A phenylalanine on a short helix, followed by a long, proline-rich stretch of chain, marks this site on a carboxypeptidase-like regulatory domain-containing protein from Gemmata sp. JC673. The binder is a nanobody, numbered sequentially rather than by an antibody scheme. Every structure and outcome here is computed, with no affinity measurement behind it.

Target sequence: MTTYLFRALTFCAGIALLGCGKPPEERSATVTGKVTLAGGKPLPGGTIHFRSTVAVHRVGSGDVAADGTYTAKSVPMGPCKVFVENGFLRPVDKSSGYTMPEGAKQPPPGAKWVPIPQKYTAENSTDLTTDVNADPFTYNVELK

Starting nanobody: EVQLVESGGGLVQAGGSLRLSCVASGITISDSVLAWYRQPPGNERDWVATIRGFWTYYADSVKGRFTVSRDNAKNTLYLQMNSLEPEDTATYYCWDMNDGIWGQGTLVTVSS

The predicted pose of the binder on its target:
């Protein structure tokens, strides 16, 4: 029996009334929270990523605002590795920026690049984990 | 070493669509500021679009017709070009704005 048949048939069977929704590994949630630096100051911009450890192709992501708050939609339910990127906030090479308007050369207002420990910047190096078991789910993290 | 390789250019009729790809190595595109530029024949390079995190920016001449996006699993930047006009004829380049590295370009020709 294949996974696609399970999806097609879950709506109608009597016992499968418990399976009328998506399989657990396909369920998602909205995750909100705050990303802070060591010492508790907000991370002033970035992206937070949630990679499922059971459905490893699935990832949910959220934009980290200048005050460190974020909302990540479509995060896989269950155990996730968490990693944070902010390298897109680094300075850009203006000397090669033909005709581009000045607004596109700058980070979003209030956002700035700050160094973060490199271990948190990739799914293969991060030690941050969480079990997303509600929708919505709150996850706060300090990058120490 | 950072390398950017564009593909997907070609000849297309006015009103048609084309999708350009830029495969990156040496950088992680979700962690980078990337842009599309184009150089019409006999002209300088003009900015088309920029992607930075969840933020996208477009030149007025392409707004509503072009969409920049990326596939992080393939480390690939895309430019979806719809409703193409002869004025869109150019060599299209992707550019790594953090490191100042350009791709070699892919030619798009839009015929009337």
């Amino acid at each position: 029996m294949t996974t696609y048949l399970f999806r097609a048939l879950t709506f109608c069977a009597g016992i499968a009334l418990l399976g009328c929704g998506k399989p657990p590994e396909e369920r998602s949630a909205t995750v909100t929270g705050k990303v802070t630096l060591a010492g508790g100051k907000p991370l002033p911009g970035g992206t937070i990523h949630f990679r499922s450890t059971v459905a490893v192709h699935r990832v949910g992501s959220g934009d980290v605002a200048a005050d460190g708050t974020y909302t990540a939609k479509s995060v896989p339910m269950g155990p996730c590795k968490v990693f944070v990127e902010n390298g897109f906030l680094r300075p850009v090479d203006k000397s090669s920026g033909y005709t581009m308007p000045e607004g596109a050369k700058q980070p979003p207002p209030g956002a700035k690049w700050v160094p973060i420990p490199q271990k948190y910047t990739a799914e293969n190096s991060t030690d941050l984990t969480t079990d997303v078991n509600a929708d919505p789910f709150t996850y706060n993290v300090e990058l120490k | 070493e950072v390398q950017l390789v564009e593909s997907g250019g070609g000849l297309v009729q006015a009103g048609g669509s084309l999708r350009l790809s830029c495969v990156a190595s040496g950088i992680t595109i979700s962690d980078s500021v990337l842009a599309w530029y184009r150089q019409p024949p006999g002209n300088e390079r003009d900015w088309v679009a920029t992607i930075r995190g969840f933020w996208t920016y477009y030149a007025d001449s392409v707004k509503g017709r072009f969409t920049v996006s990326r596939d992080n699993a393939k480390n690939t930047l895309y430019l979806q070009m719809n409703s193409l006009e002869p004025e869109d004829t150019a060599t299209y380049y992707c550019w790594d704005m953090n490191d100042g590295i350009w791709g070699q370009g892919t030619l798009v020709t839009v015929s009337s």

That phenylalanine, target Phe88, meets the binder's CDR1 and CDR2. CDR2 also reaches neighbouring strands, while CDR3 and the framework lie along target residues 90 to 104. Each trial makes one change to the parent sequence, the best design so far, and only improvements are carried forward.

The first trial is Met97Lys, in CDR3. The methionine rests against target Val92 and Met100 and makes a main-chain hydrogen bond with Asp93. The prediction flags a large loss of affinity. No reliable binding arrangement emerges, probably because a charged amine is poorly accommodated between nonpolar side chains.

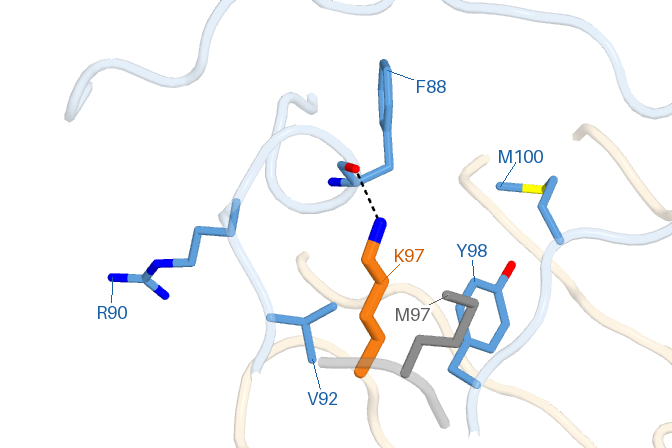
Met97Lys near target Val92 and Met100, with the old side chain gray, the new one orange and target residues blue. Here and below, any dashes link polar atoms that lie close in one sampled model; the discussion ignores those that don't recur across predictions.

Gly100Asn alters a CDR3 residue that only grazes target Asp93. The variant behaves in the model as a compromised binder. Asparagine contacts target Asp93 and Ser96 and hydrogen-bonds to Ser95, but binder Trp47 loses target Met100 as framework contacts rearrange. That disturbance, or the loss of glycine's flexibility, may outweigh the additions.

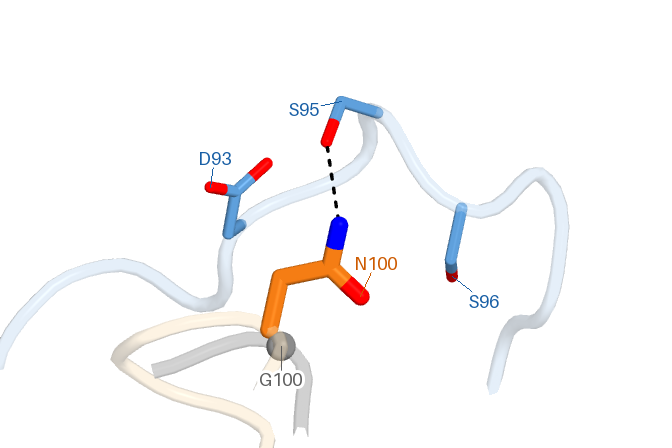
Gly100Asn beside target Asp93, Ser95 and Ser96.

Phe54Ile replaces a CDR2 ring lying across target Thr47, Ser61, Gly62 and Asp63, all in strands. Versus the parent sequence, the variant is predicted to be much the weaker binder. It finds no dependable placement. Isoleucine branches right next to the backbone, a shape that may suit neither the loop nor this surface.

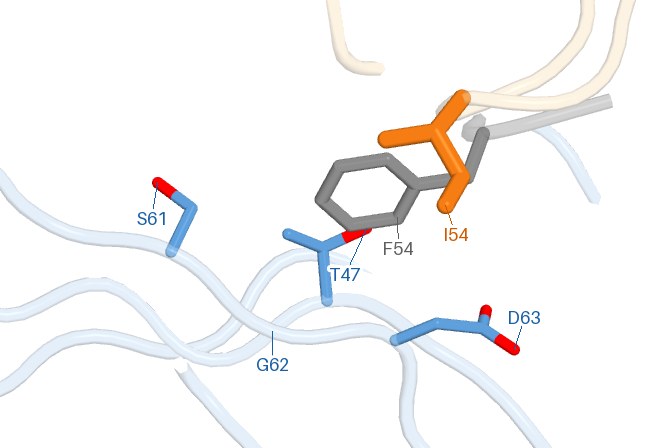
Phe54Ile overlaid on the parent pose, with target Thr47, Ser61, Gly62 and Asp63.

Asp31Thr is in CDR1. The aspartate lies against target Gly87 and the like-charged Glu85, and the residue hydrogen-bonds with the backbone at Asn86, Gly87, Phe88 and Arg90. The computed verdict is strongly detrimental. The complex is no longer modelled with confidence, suggesting that the carboxylate's hold on the start of the helix matters more than repulsion from Glu85.

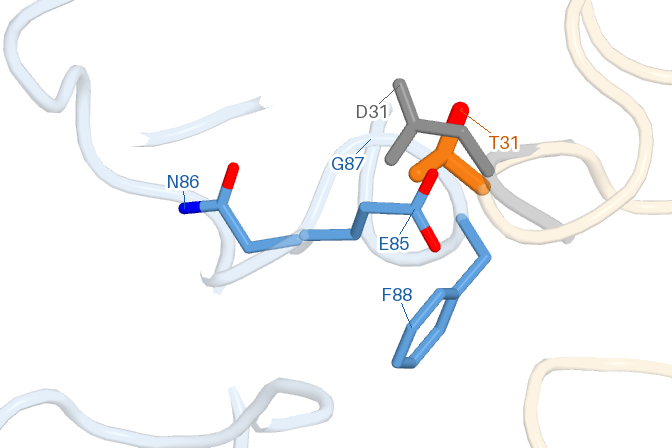
Asp31Thr overlaid on the parent pose, with target Glu85 through Phe88.

Arg52Val shortens a CDR2 side chain that touches target Phe88 and Pro107 and hydrogen-bonds to the backbone of Phe88 and Lys105. The prediction points to a loss of affinity. The nanobody shifts, valine settles against target Gly87 and Phe88, and binder Ser30 and Asp31 lose target Glu85. New contacts elsewhere apparently cannot replace arginine's bridge between two parts of the site.

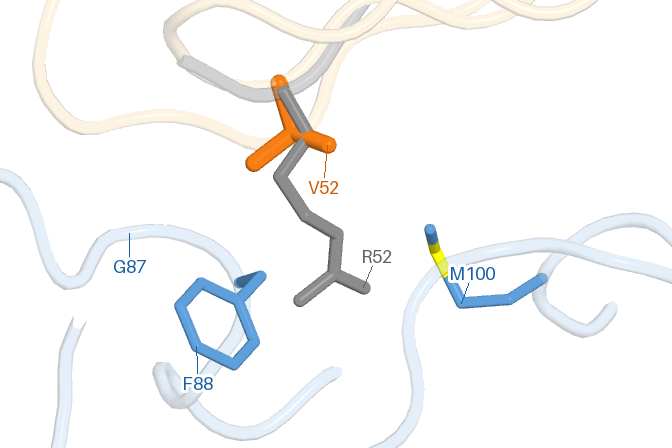
Arg52Val with the old binder overlaid on the new pose, near target Gly87, Phe88 and Met100.

Arg52Trp puts a large aromatic group in place of the same bridging arginine. The variant is modelled as a severely compromised binder, with no trustworthy pose. A rigid indole offers bulk, but presumably cannot reach the separated backbone carbonyls that a guanidinium group serves.

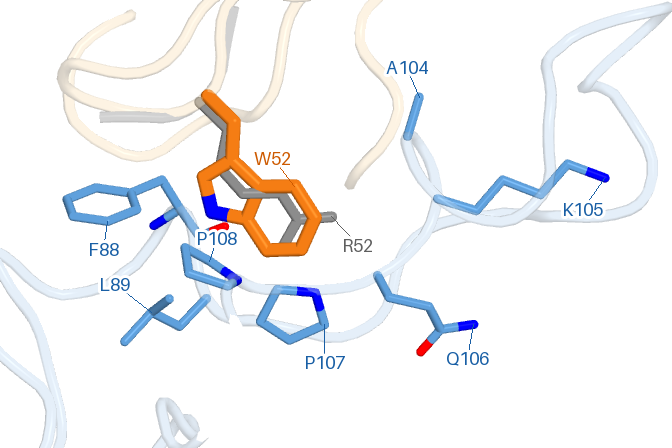
Arg52Trp overlaid on the parent pose, with target Phe88, Leu89 and Ala104 through Pro108.

Tyr57Thr removes a CDR2 ring that leans on target Ala104. Against the parent sequence, the variant is expected to bind far more weakly. Its placement becomes uncertain. Threonine may be too short to cover the small helix there, though so modest a contact hardly explains the size of the loss.

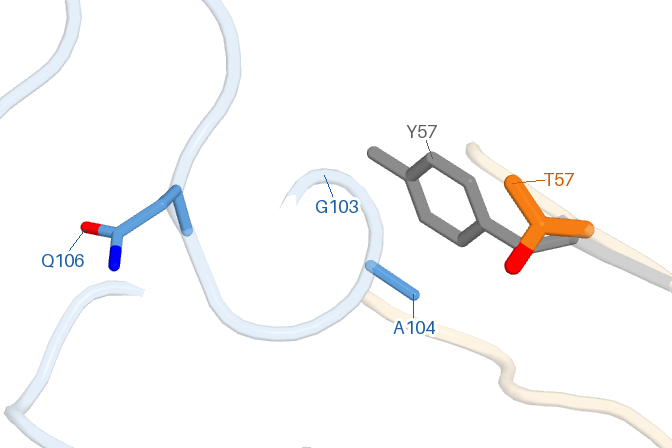
Tyr57Thr overlaid on the parent pose, with target Gly103, Ala104 and Gln106.

Ser32Trp enlarges a CDR1 residue that just brushes target Phe88 and Arg90. The change is predicted to be highly detrimental. No convincing complex forms, perhaps because the indole crowds the helix or its own loop.

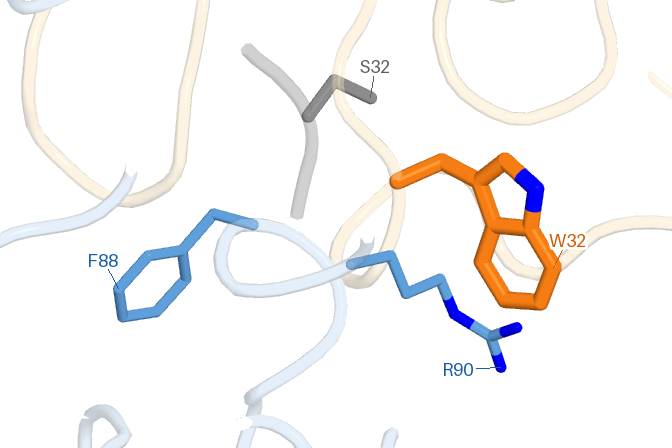
Ser32Trp beside target Phe88 and Arg90.

Ser32Pro gives that lightly engaged serine's place to a compact ring. The model flags a steep fall in affinity and yields no settled arrangement. Proline restricts the backbone and removes its amide hydrogen, which could distort CDR1 immediately beside binder Asp31.

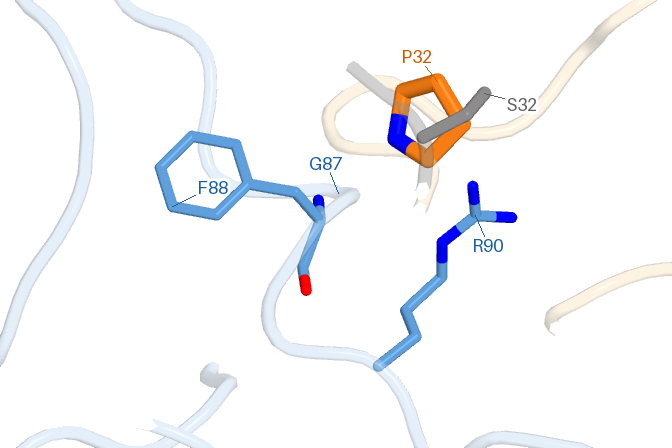
Ser32Pro overlaid on the parent pose, with target Gly87, Phe88 and Arg90.

Arg52Ile returns to the arginine linking target Phe88 with Lys105 and Pro107. The variant behaves in the prediction as a badly compromised binder, lacking a credible pose. Like valine, isoleucine has no side-chain hydrogen-bond donor, a likely cause, but the contacts do not explain why it fares worse than valine.

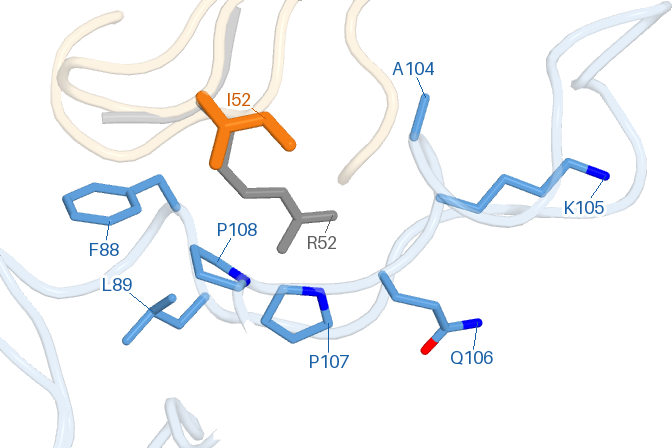
Arg52Ile overlaid on the parent pose, with target Phe88, Leu89 and Ala104 through Pro108.

Phe54Leu revisits the ring covering target Thr47 and Ser61 through Asp63. Versus the parent sequence, the variant is predicted to be much the stronger binder, and the change is kept. Leucine preserves all those contacts. Binder Trp55 gives up target Pro108 and hydrogen-bonds to Asp63, while binder Asn98 gains a bond to the backbone of target Arg90. Smaller than phenylalanine and branched farther out than isoleucine, leucine plausibly lets CDR2 seat more comfortably.

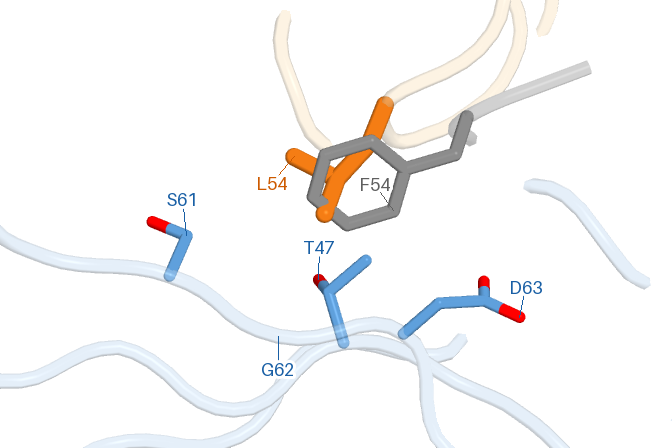
Phe54Leu against target Thr47, Ser61, Gly62 and Asp63.

Asp31Ser, made with Leu54 now in place, trims the aspartate that engages the target from Glu85 to Arg90. The computed effect is strongly detrimental, and no dependable pose remains. With both threonine and serine faring badly, a short hydroxyl side chain seems an inadequate substitute for the carboxylate.

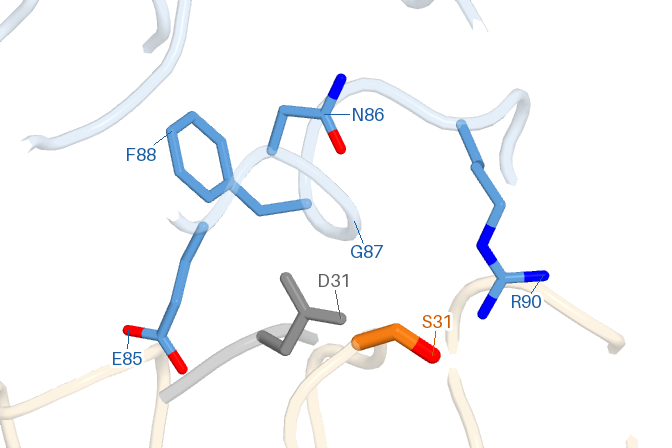
Asp31Ser beside target Glu85 through Phe88 and Arg90.

Tyr57Gln replaces the tyrosine that, in this parent sequence, rests on target Gly103. The prediction indicates reduced affinity. Glutamine contacts target Lys105 instead, and binder Trp55 meets target Pro107 and Pro108. Greater length may explain why glutamine keeps a pose where threonine does not, but neither offers a flat face to this helix.

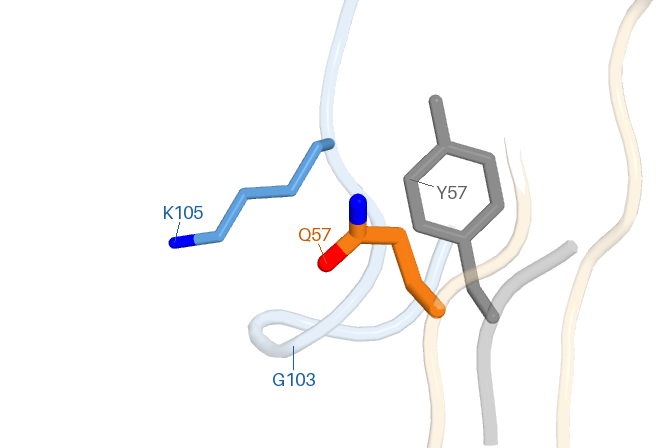
Tyr57Gln near target Gly103 and Lys105.

Val33Glu changes a CDR1 side chain nestled against target Phe88. The variant is modelled as a far poorer binder, and cannot be placed reliably. The likely cost is stripping water from a carboxylate beside a nonpolar ring.

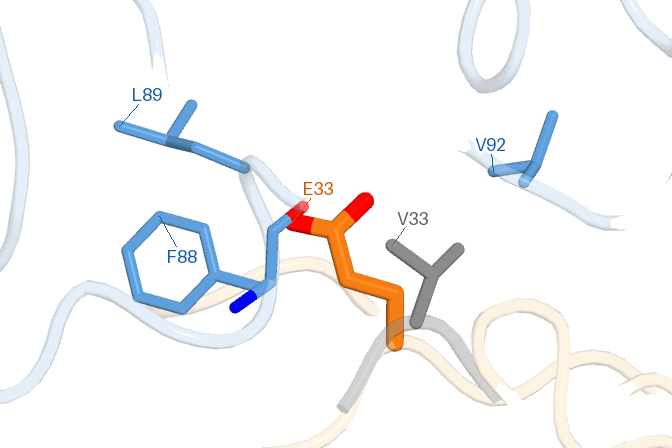
Val33Glu overlaid on the parent pose, with target Phe88, Leu89 and Val92.

Asn98Tyr is in CDR3, where the asparagine touches target Arg90 and hydrogen-bonds to the backbone of Arg90 and Pro91. Compared with the parent sequence, the variant is predicted to bind more strongly, and the change is retained. Tyrosine lies against target Phe88, Arg90 and Val92 and bonds to the backbone of Gly87, Phe88 and Arg90. This pairing of ring surface and polar contacts appears to outweigh the bonds lost by binder Asp31 (to target Asn86 and Arg90) and Met97 (to target Asp93).

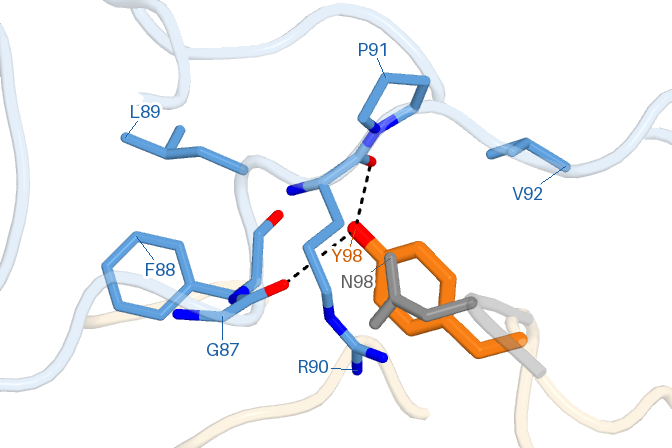
Asn98Tyr among target Gly87 through Val92.

Tyr98Asp exchanges the binder's new tyrosine, with its hold on target Gly87, Phe88, Arg90 and Val92, for a small acid. The predicted verdict is detrimental. Aspartate forms a salt bridge with target Arg90, but the ring contacts and backbone bonds disappear, and binder Met97 loses target Met100. Charge pairing seems to be worth less here than filling the space.

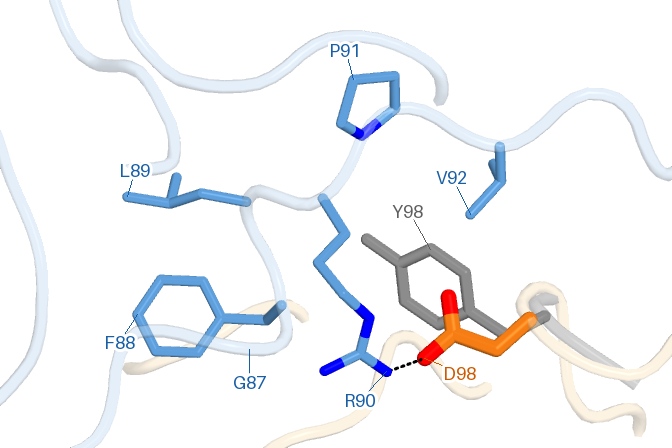
Tyr98Asp among target Gly87 through Val92.

Arg52Asn replaces an arginine that now bonds to the target backbone at Phe88, Lys105 and Gln106 while touching Phe88 and Pro107. The model signals a major loss of affinity, with no reliable complex. Asparagine can donate hydrogen bonds, so the position probably also demands arginine's reach or charge.

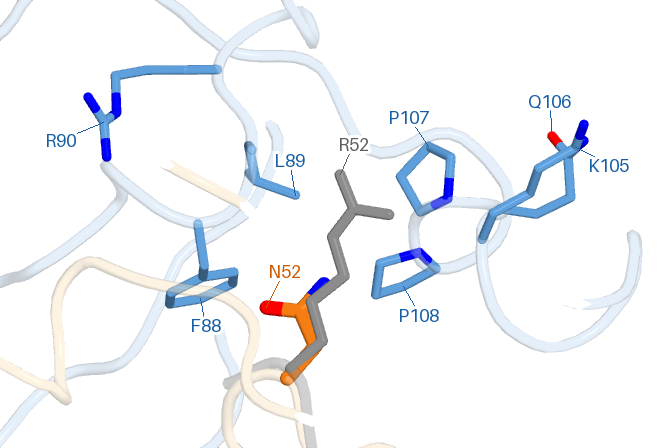
Arg52Asn overlaid on the parent pose, with target Phe88 through Arg90 and Lys105 through Pro108.

Ala35Tyr enlarges a CDR1 residue that has no consistent contact with the target. The variant is predicted to be a severely compromised binder, and its pose is unresolved. There are no lost contacts to explain this, though the ring may crowd its neighbours or target Met100.

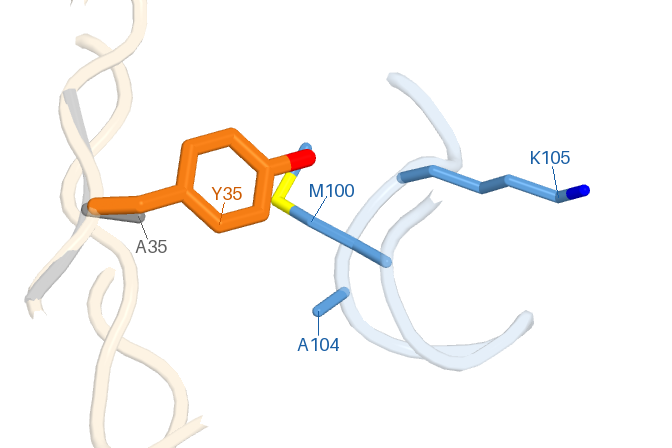
Ala35Tyr overlaid on the parent pose, with target Met100, Ala104 and Lys105.

The best design overall carries Phe54Leu/Asn98Tyr. It is predicted to bind far better than the starting nanobody, with a confidently modelled interface.

Final nanobody: EVQLVESGGGLVQAGGSLRLSCVASGITISDSVLAWYRQPPGNERDWVATIRGLWTYYADSVKGRFTVSRDNAKNTLYLQMNSLEPEDTATYYCWDMYDGIWGQGTLVTVSS

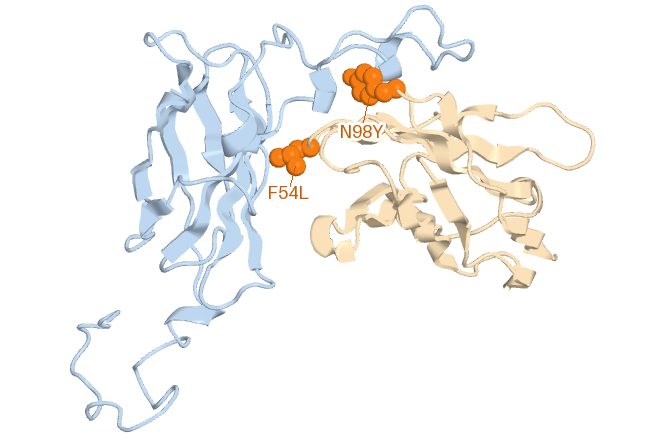
The final complex, with the target pale blue, the binder pale orange and the changed side chains as orange spheres.

The predictions favor a binder that surrounds target Phe88 and hydrogen-bonds to the exposed backbone nearby. On the binder, that means aspartate at 31 for the start of the helix, nonpolar valine at 33, the long donor side chain of arginine at 52, and tyrosine at 98, supplying both a ring and a hydroxyl. Leucine at 54 suits the target strands, with binder Trp55 bonding to target Asp63. An aromatic residue at 57 covers target Gly103 and Ala104, and methionine at 97 fits between target Val92 and Met100. The framework's Tyr37, Trp47 and Trp102, untested here, line the target from Tyr98 to Ala104.

The predictions disfavor charge at binder positions 33 and 97, branching next to the backbone at 54, bulky rings at 32 and 35, proline at 32 and asparagine in place of Gly100. They also disfavor giving up a well-fitted ring for a salt bridge, or removing Asp31 merely because a like charge lies close by.